# Mutations in a minibinder against a Natrialbaceae DUF7344 domain-containing protein

The target was a DUF7344 domain-containing protein from Natrialbaceae.

Target sequence: MDHNDCNSDGSATEAECYFTNLEGSLSTDAILELLTHPYRRAILQYLIDASDETATIDGVTTHLVDRESRQSDDRSDRDRLEIAIIHIHLPMLSEKGIVEYDVRSREIRYRRHEGLEALLGCLRALDST

Starting binder sequence: SPALREALIMILKMVEDNLVKRKRRRKMIKKMYKEGKISEKTGRKLMKRVEGFIKNLKDLREDLKDAL

The predicted pose of the binder on its target:
Amino acid sequence: MDHNDCNSDGSATEAECYFTNLEGSLSTDAILELLTHPYRRAILQYLIDASDETATIDGVTTHLVDRESRQSDDRSDRDRLEIAIIHIHLPMLSEKGIVEYDVRSREIRYRRHEGLEALLGCLRALDST
Amino acid sequence: SPALREALIMILKMVEDNLVKRKRRRKMIKKMYKEGKISEKTGRKLMKRVEGFIKNLKDLREDLKDAL
């Protein structure tokens, strides 16, 4: 007879309380799916390192371009990377609630997640070799 | 670092398990298309997504094996 601490007065149903608890954590499979791609790992690391956990599309794109170290080609490589960020990677992160993208301000906001950051930290060892 | 190595081994197990799940989902998508339960356009979209995940998982698996 442990608890039903999720509601003190009965305004929240058991289903809402249960969903609230599940909403507090992504499944491990979903986290892994997000972290399989090195671009998504780099985007997240950039956002985590930002002082207010926000960044612009331009800032993220510049960061990824700089990480390639082989920016030999000009605008077409940058443009292709930006398109992938906007149309593939950010939507995947947003779908799982990890980032929010504001089209008006062109700002990306990271929603902190402990499990994701723990897995990301382990996977960074792969990126340093 | 023994702790990091243990974590990478656990992640490798997660990757292997996810590969099994994604390959099974790929078979299900093909079956649903053959049975007419999803359109060709929907089938192509779902297949592109699952094939992308399988490829990324295989790449990560190789990186993990190289680190171990």
């Amino acid at each position: 007879m442990d608890h039903n601490d999720c509601n003190s007065d009965g305004s929240a149903t058991e289903a809402e309380c249960y969903f609230t608890n599940l909403e507090g954590s992504l499944s491990t499979d979903a986290i892994l799916e997000l972290l399989t791609h090195p671009y998504r790992r780099a985007i997240l690391q950039y956002l985590i390192d930002a002082s207010d956990e926000t960044a612009t599309i331009d800032g993220v794109t510049t960061h990824l371009v700089d990480r390639e170290s082989r920016q030999s080609d000009d605008r077409s490589d940058r443009d292709r990377l930006e398109i992938a960020i906007i149309h593939i990677h950010l939507p995947m992160l947003s779908e799982k609630g990890i980032v929010e993208y504001d089209v008006r301000s062109r700002e990306i906001r990271y929603r902190r997640h402990e499990g994701l950051e723990a897995l990301l930290g382990c996977l960074r060892a792969l990126d340093s070799t | 670092s023994p702790a990091l190595r243990e974590a990478l081994i656990m992640i490798l197990k997660m990757v292997e398990d996810n590969l099994v799940k994604r390959k099974r989902r790929r078979k299900m998508i093909k079956k649903m298309y053959k049975e007419g339960k999803i359109s060709e356009k929907t089938g192509r979209k779902l297949m592109k997504r699952v094939e992308g995940f399988i490829k990324n998982l295989k790449d990560l698996r190789e990186d993990l094996k190289d680190a171990l």

All structures and binding effects here were computed rather than measured, and may be mistaken.

## Round 1: L8Y and K23F

Binder L8 only grazed target C122, and binder K23 had no lasting contact. Predicted affinity fell relative to the starting design, which remained the baseline. Y8 lay against target L126 and hydrogen-bonded to its backbone, while F23 stayed off the interface. These contacts did not explain the loss.

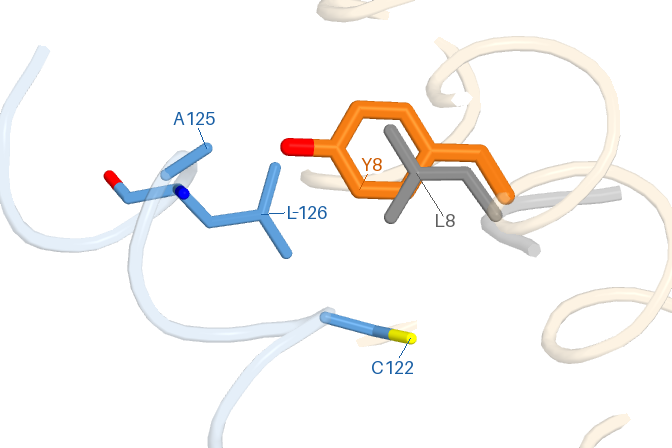
L8Y near target C122, A125 and L126, with the old side chain in gray, the new one in orange and target residues in blue. Dashes in these pictures mark polar contacts in a single prediction; the text follows the consensus of the predictions, so the two can differ.

## Round 2: L8I and L60K

Binder L8 brushed target C122, and binder L60 rested on target T36. The pair was predicted to be strongly deleterious and was discarded. No reliable pose emerged. Burying a charged lysine in place of leucine may have been costly, although L8I could also have contributed.

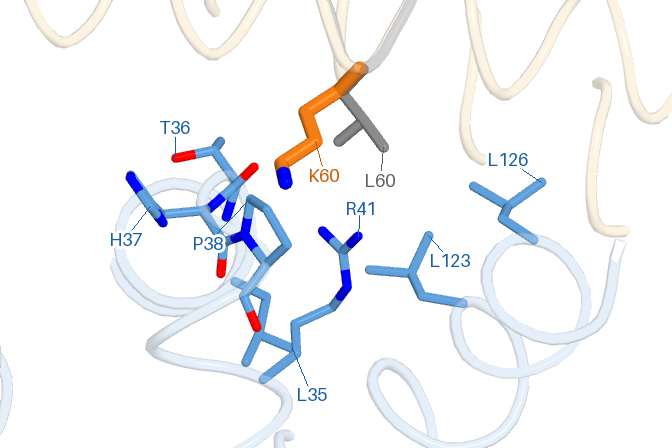
L60K overlaid on the baseline pose, near target T36, R41, L123 and L126.

## Round 3: I11Y and N18W

Binder I11 sat against target L119 and L123, while binder N18 hydrogen-bonded to target D29 and touched L32. Predicted affinity fell sharply, leaving the baseline unchanged. The variant could not be placed with confidence. Either aromatic ring may have been too bulky for its site.

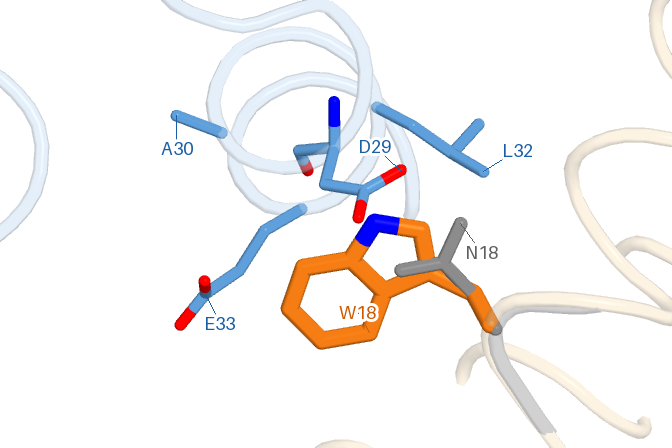
N18W overlaid on the baseline pose, near target D29, L32 and E33.

## Round 4: L8M and F53I

Binder L8 lay at the edge of target C122, and binder F53 covered target E33 and M92. These mutations were predicted to destabilize the complex and were not kept. M8 skimmed target C122, A125 and L126, and I53 retained E33 but lost M92. The binder shifted, adding contacts with target C122 and L119 but separating its N18 from target D29 and L32. Those losses plausibly outweighed the gains.

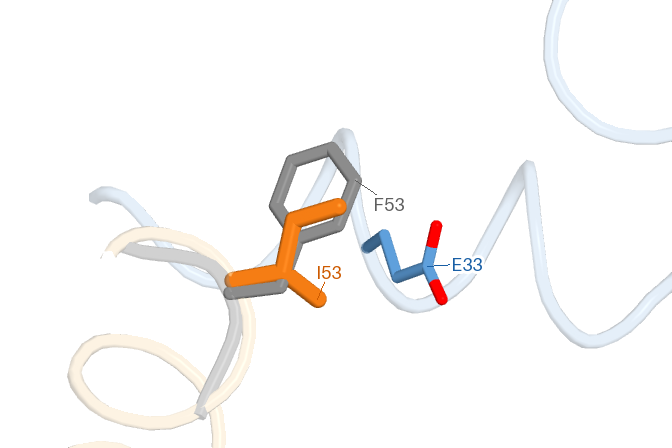
F53I beside target E33, with the old binder overlaid on the new pose.

## Round 5: M14K

Binder M14 contacted target T28 and L32. Its replacement was predicted to be neutral, and the baseline kept methionine. K14 still touched T28 and exchanged the L32 contact for a salt bridge with target D29. The charge pair may have compensated for the lost nonpolar packing.

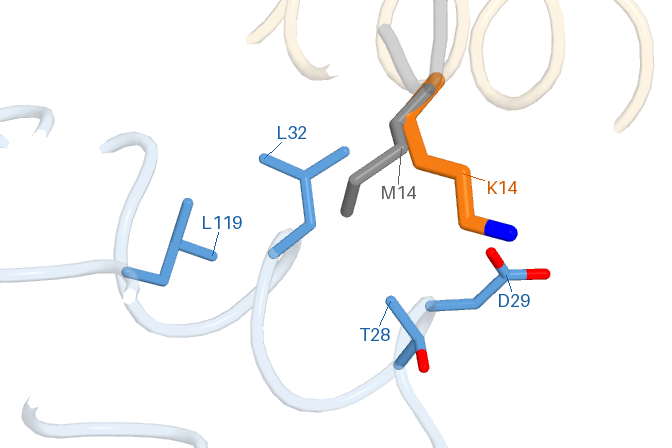
M14K among target T28, D29, L32 and L119.

## Round 6: I11V

Binder I11 spanned target L119 and L123. Shortening it was predicted to be very harmful, so the baseline stood. V11, smaller by a methylene group, reached L119 but not L123. Looser hydrophobic packing probably contributed to the loss in this sequence background.

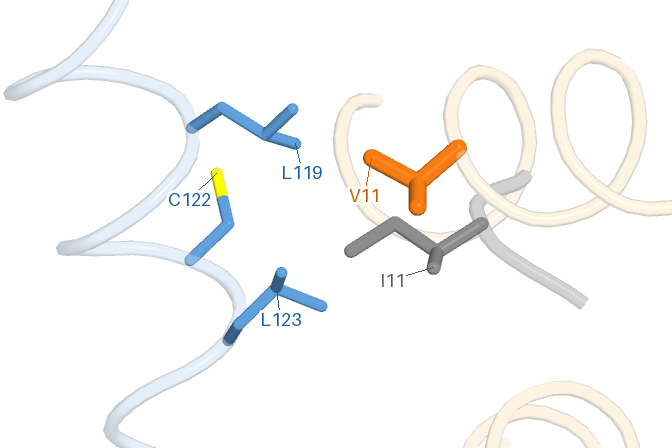
I11V beside target L119, C122 and L123.

## Round 7: R49E and F53W

Binder R49 formed a salt bridge with target E95, close to the like-charged K96, and binder F53 lay on target E33 and M92. The pair was predicted to destabilize the complex severely and was dropped. The pose moved, with E49 making no persistent contact and W53 only grazing M92. Reversing the charge near E95, enlarging the ring, or both could have displaced the binder.

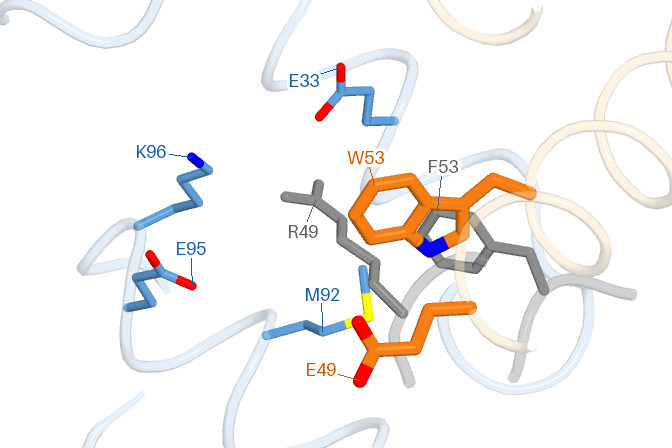
R49E and F53W near target E33, M92, E95 and K96.

## Round 8: L4Y and R49K

Binder L4 rested on target C122, and binder R49 paired with target E95. Predicted affinity declined, and neither mutation was retained. Y4 contacted target C122 and A125 and hydrogen-bonded to the C122 backbone, while binder I11 also gained C122. However, K49 lost the salt bridge and only brushed target E33. Lysine may have lacked arginine's reach, although its effect was not isolated.

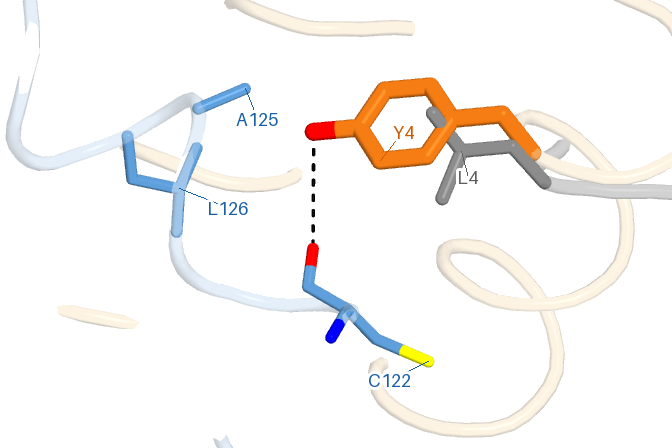
L4Y beside target C122, A125 and L126.

## Round 9: L60I and L64I

Binder L60 and L64 contacted target T36 and L126, respectively. The double mutation was predicted to be deleterious and was set aside. I60 kept T36 and added target L123, but I64 scarcely reached L126, and binder I11 traded target L123 for C122. Isoleucine branches nearer the backbone than leucine, which may have disturbed the fit despite equal size.

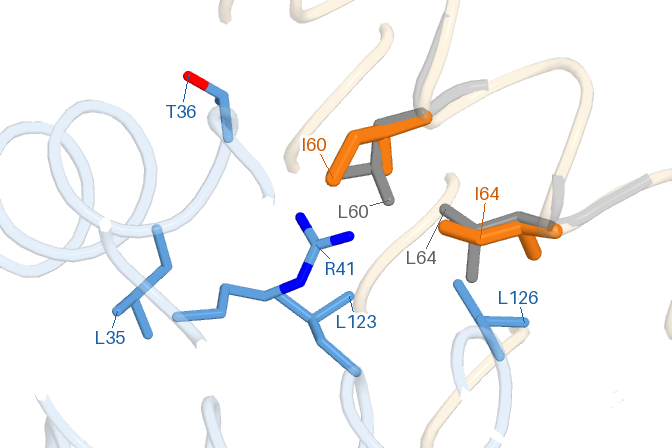
L60I and L64I near target T36, L123 and L126, with the old binder overlaid on the new pose.

## Round 10: A7G

Binder A7 made marginal contact with target C122. Removing its methyl group was predicted to be harmless but offered no gain, so alanine stayed. G7 made the same glancing contact, suggesting that the methyl group contributed little.

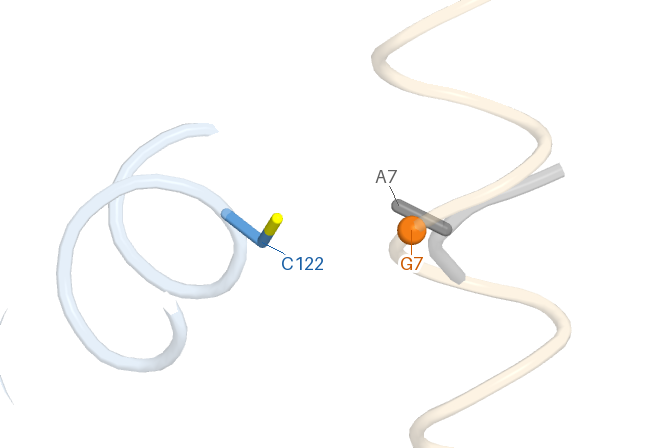
A7G beside target C122.

## Round 11: R22Q

Binder R22 formed a salt bridge with target E33. Predicted affinity was essentially unchanged by the mutation, which was not adopted. Q22 had no lasting contact with the target. The bridge therefore seemed dispensable, as charge pairs exposed to water often are.

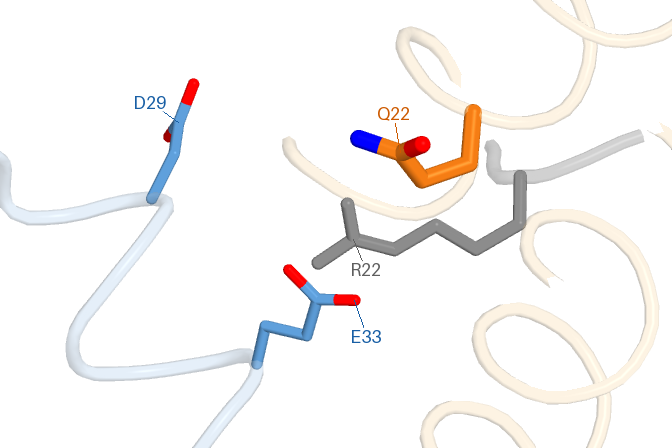
R22Q near target D29 and E33.

## Round 12: F53E and D63M

Binder F53 lay over target E33 and M92, while binder D63 brushed target L126. Together the mutations were predicted to be highly deleterious, and the baseline was retained. No dependable pose was found. Glutamate would remove aromatic packing and could repel E33, but a role for D63M was not excluded.

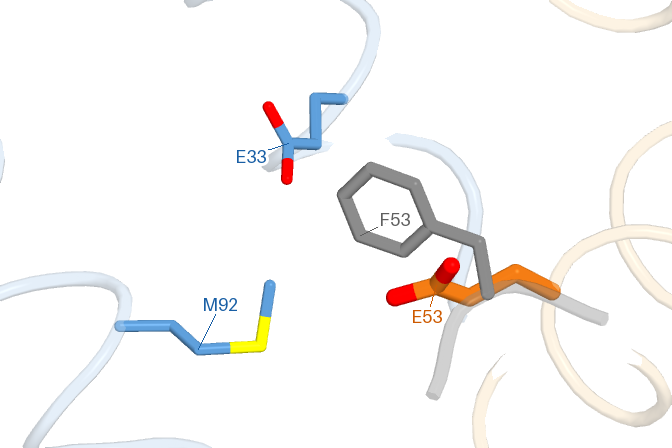
F53E near target E33 and M92.

## Round 13: I11V and G52D

Binder I11 touched target L119 and L123, whereas binder G52 had no stable contact. Predicted affinity rose, and this variant became the baseline. V11 again reached only L119, and D52 stayed off the target, but binder R22 gained a salt bridge with target D29 and binder F53 gained contact with target L32.

Comparison with round 6 pointed to G52D as the difference, perhaps because replacing a flexible glycine steadied the second helix. The cost of valine thus appeared to depend on context. G52D was not tested with I11.

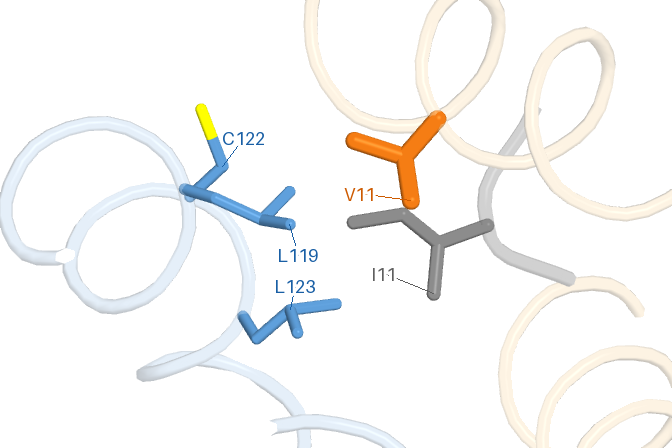
I11V near target L119, C122 and L123.

## Round 14: K21A and L60M

Binder K21 formed a salt bridge with target D29, and binder L60 sat on target T36. Predicted affinity fell steeply against the new baseline, and both mutations were discarded. A21 lost the bridge, while M60 kept T36 and reached target L123. The missing charge pair was a plausible cause, although methionine may also have fitted less well.

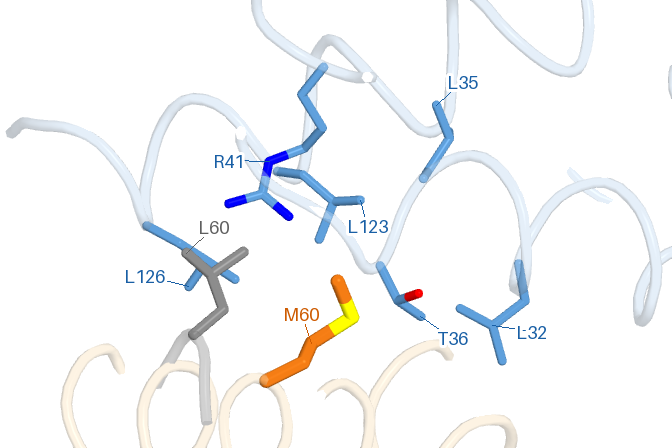
L60M near target L32, T36, L123 and L126.

## Round 15: R25D

Binder R25 had no persistent contact with the target. The charge reversal was predicted to be beneficial and joined I11V and G52D in the baseline. D25 made no steady contact either, and binder F53 lost target L32, so contacts did not account for the gain. Reduced repulsion within the binder's lysine- and arginine-rich stretch was one possibility.

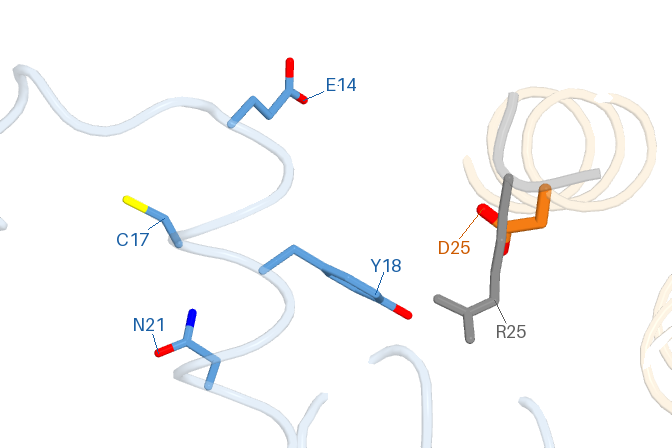
R25D with target E14, C17, Y18 and N21.

## Round 16: L57S

Binder L57 nestled against target L32 and T36. The mutation was predicted to destabilize the complex greatly and was not carried forward. S57 only skimmed T36, binder M14 lost target L32, and binder R49 lost a salt bridge with target E33. Binder N18 and R22 gained polar contacts with E33, and binder K21 packed against target D29. These apparently could not make up for the hydrophobic packing that a small, polar serine left unfilled.

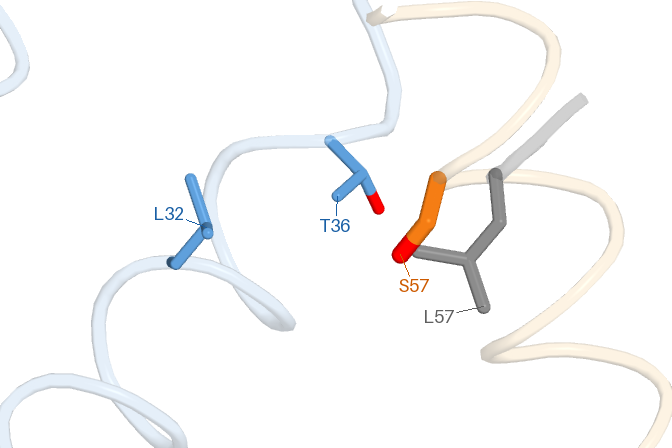
L57S beside target L32 and T36.

## Round 17: K45R

Binder K45 made no lasting contact with the target. Arginine was predicted to be neutral, so the baseline kept lysine. R45 formed a salt bridge with target E16, but this peripheral pair probably offered little over interactions with water.

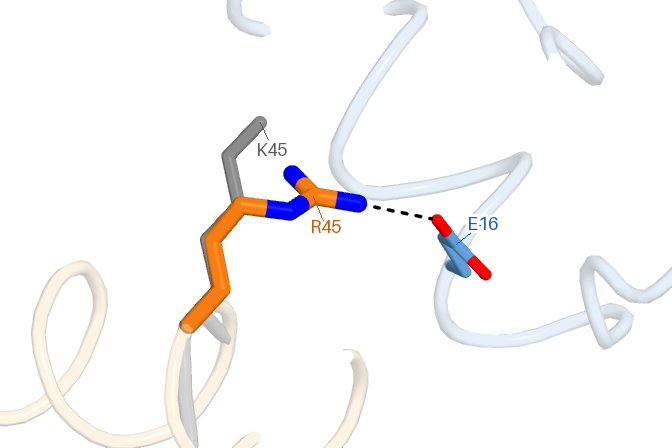
K45R beside target E16, with the old binder overlaid on the new pose.

## Final design and target preferences

The best design was the round 15 variant, carrying I11V, R25D and G52D. Its interface was modelled with confidence, and its predicted affinity exceeded that of the starting design.

Final binder sequence: SPALREALIMVLKMVEDNLVKRKRDRKMIKKMYKEGKISEKTGRKLMKRVEDFIKNLKDLREDLKDAL

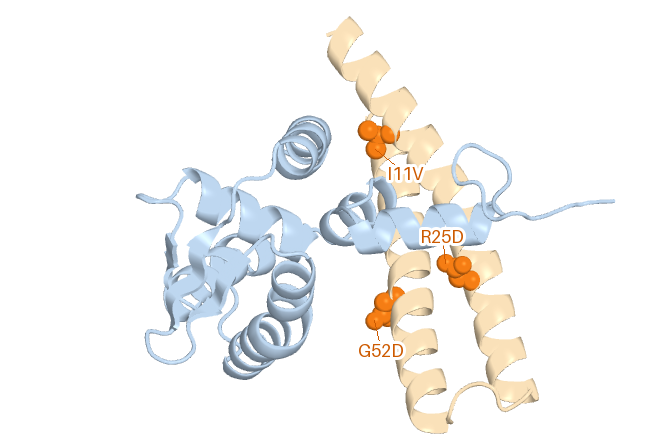
The final complex, with the target in pale blue, the binder in pale orange and side chains differing from the start as orange spheres.

The predictions favored hydrophobic packing around target L32 and T36. Binder L57 gave the clearest evidence, with M14, V15, N56 and L60 sharing that surface. Binder L4, V11 and L64 met target A125, L119 and L126, respectively. Nonpolar residues of moderate size appeared to suit these sites, though valine at binder position 11 was favored only alongside D52.

Near the target's acidic D29, E33 and E95, the predictions favored retaining the hydrogen bond from binder N18, the positive charges of K21 and R49, and the ring of F53, although all were changed only in double mutants. Binder positions 7, 14, 22 and 45 tolerated the replacements tried, and aspartate was favored at positions 25 and 52 without direct target contact.

Changes to avoid, by these predictions, were serine at binder position 57 and the tested pairs that put large aromatics at 11 and 18 or replaced F53 or L60. An added hydrogen bond or salt bridge did not by itself signal higher predicted affinity.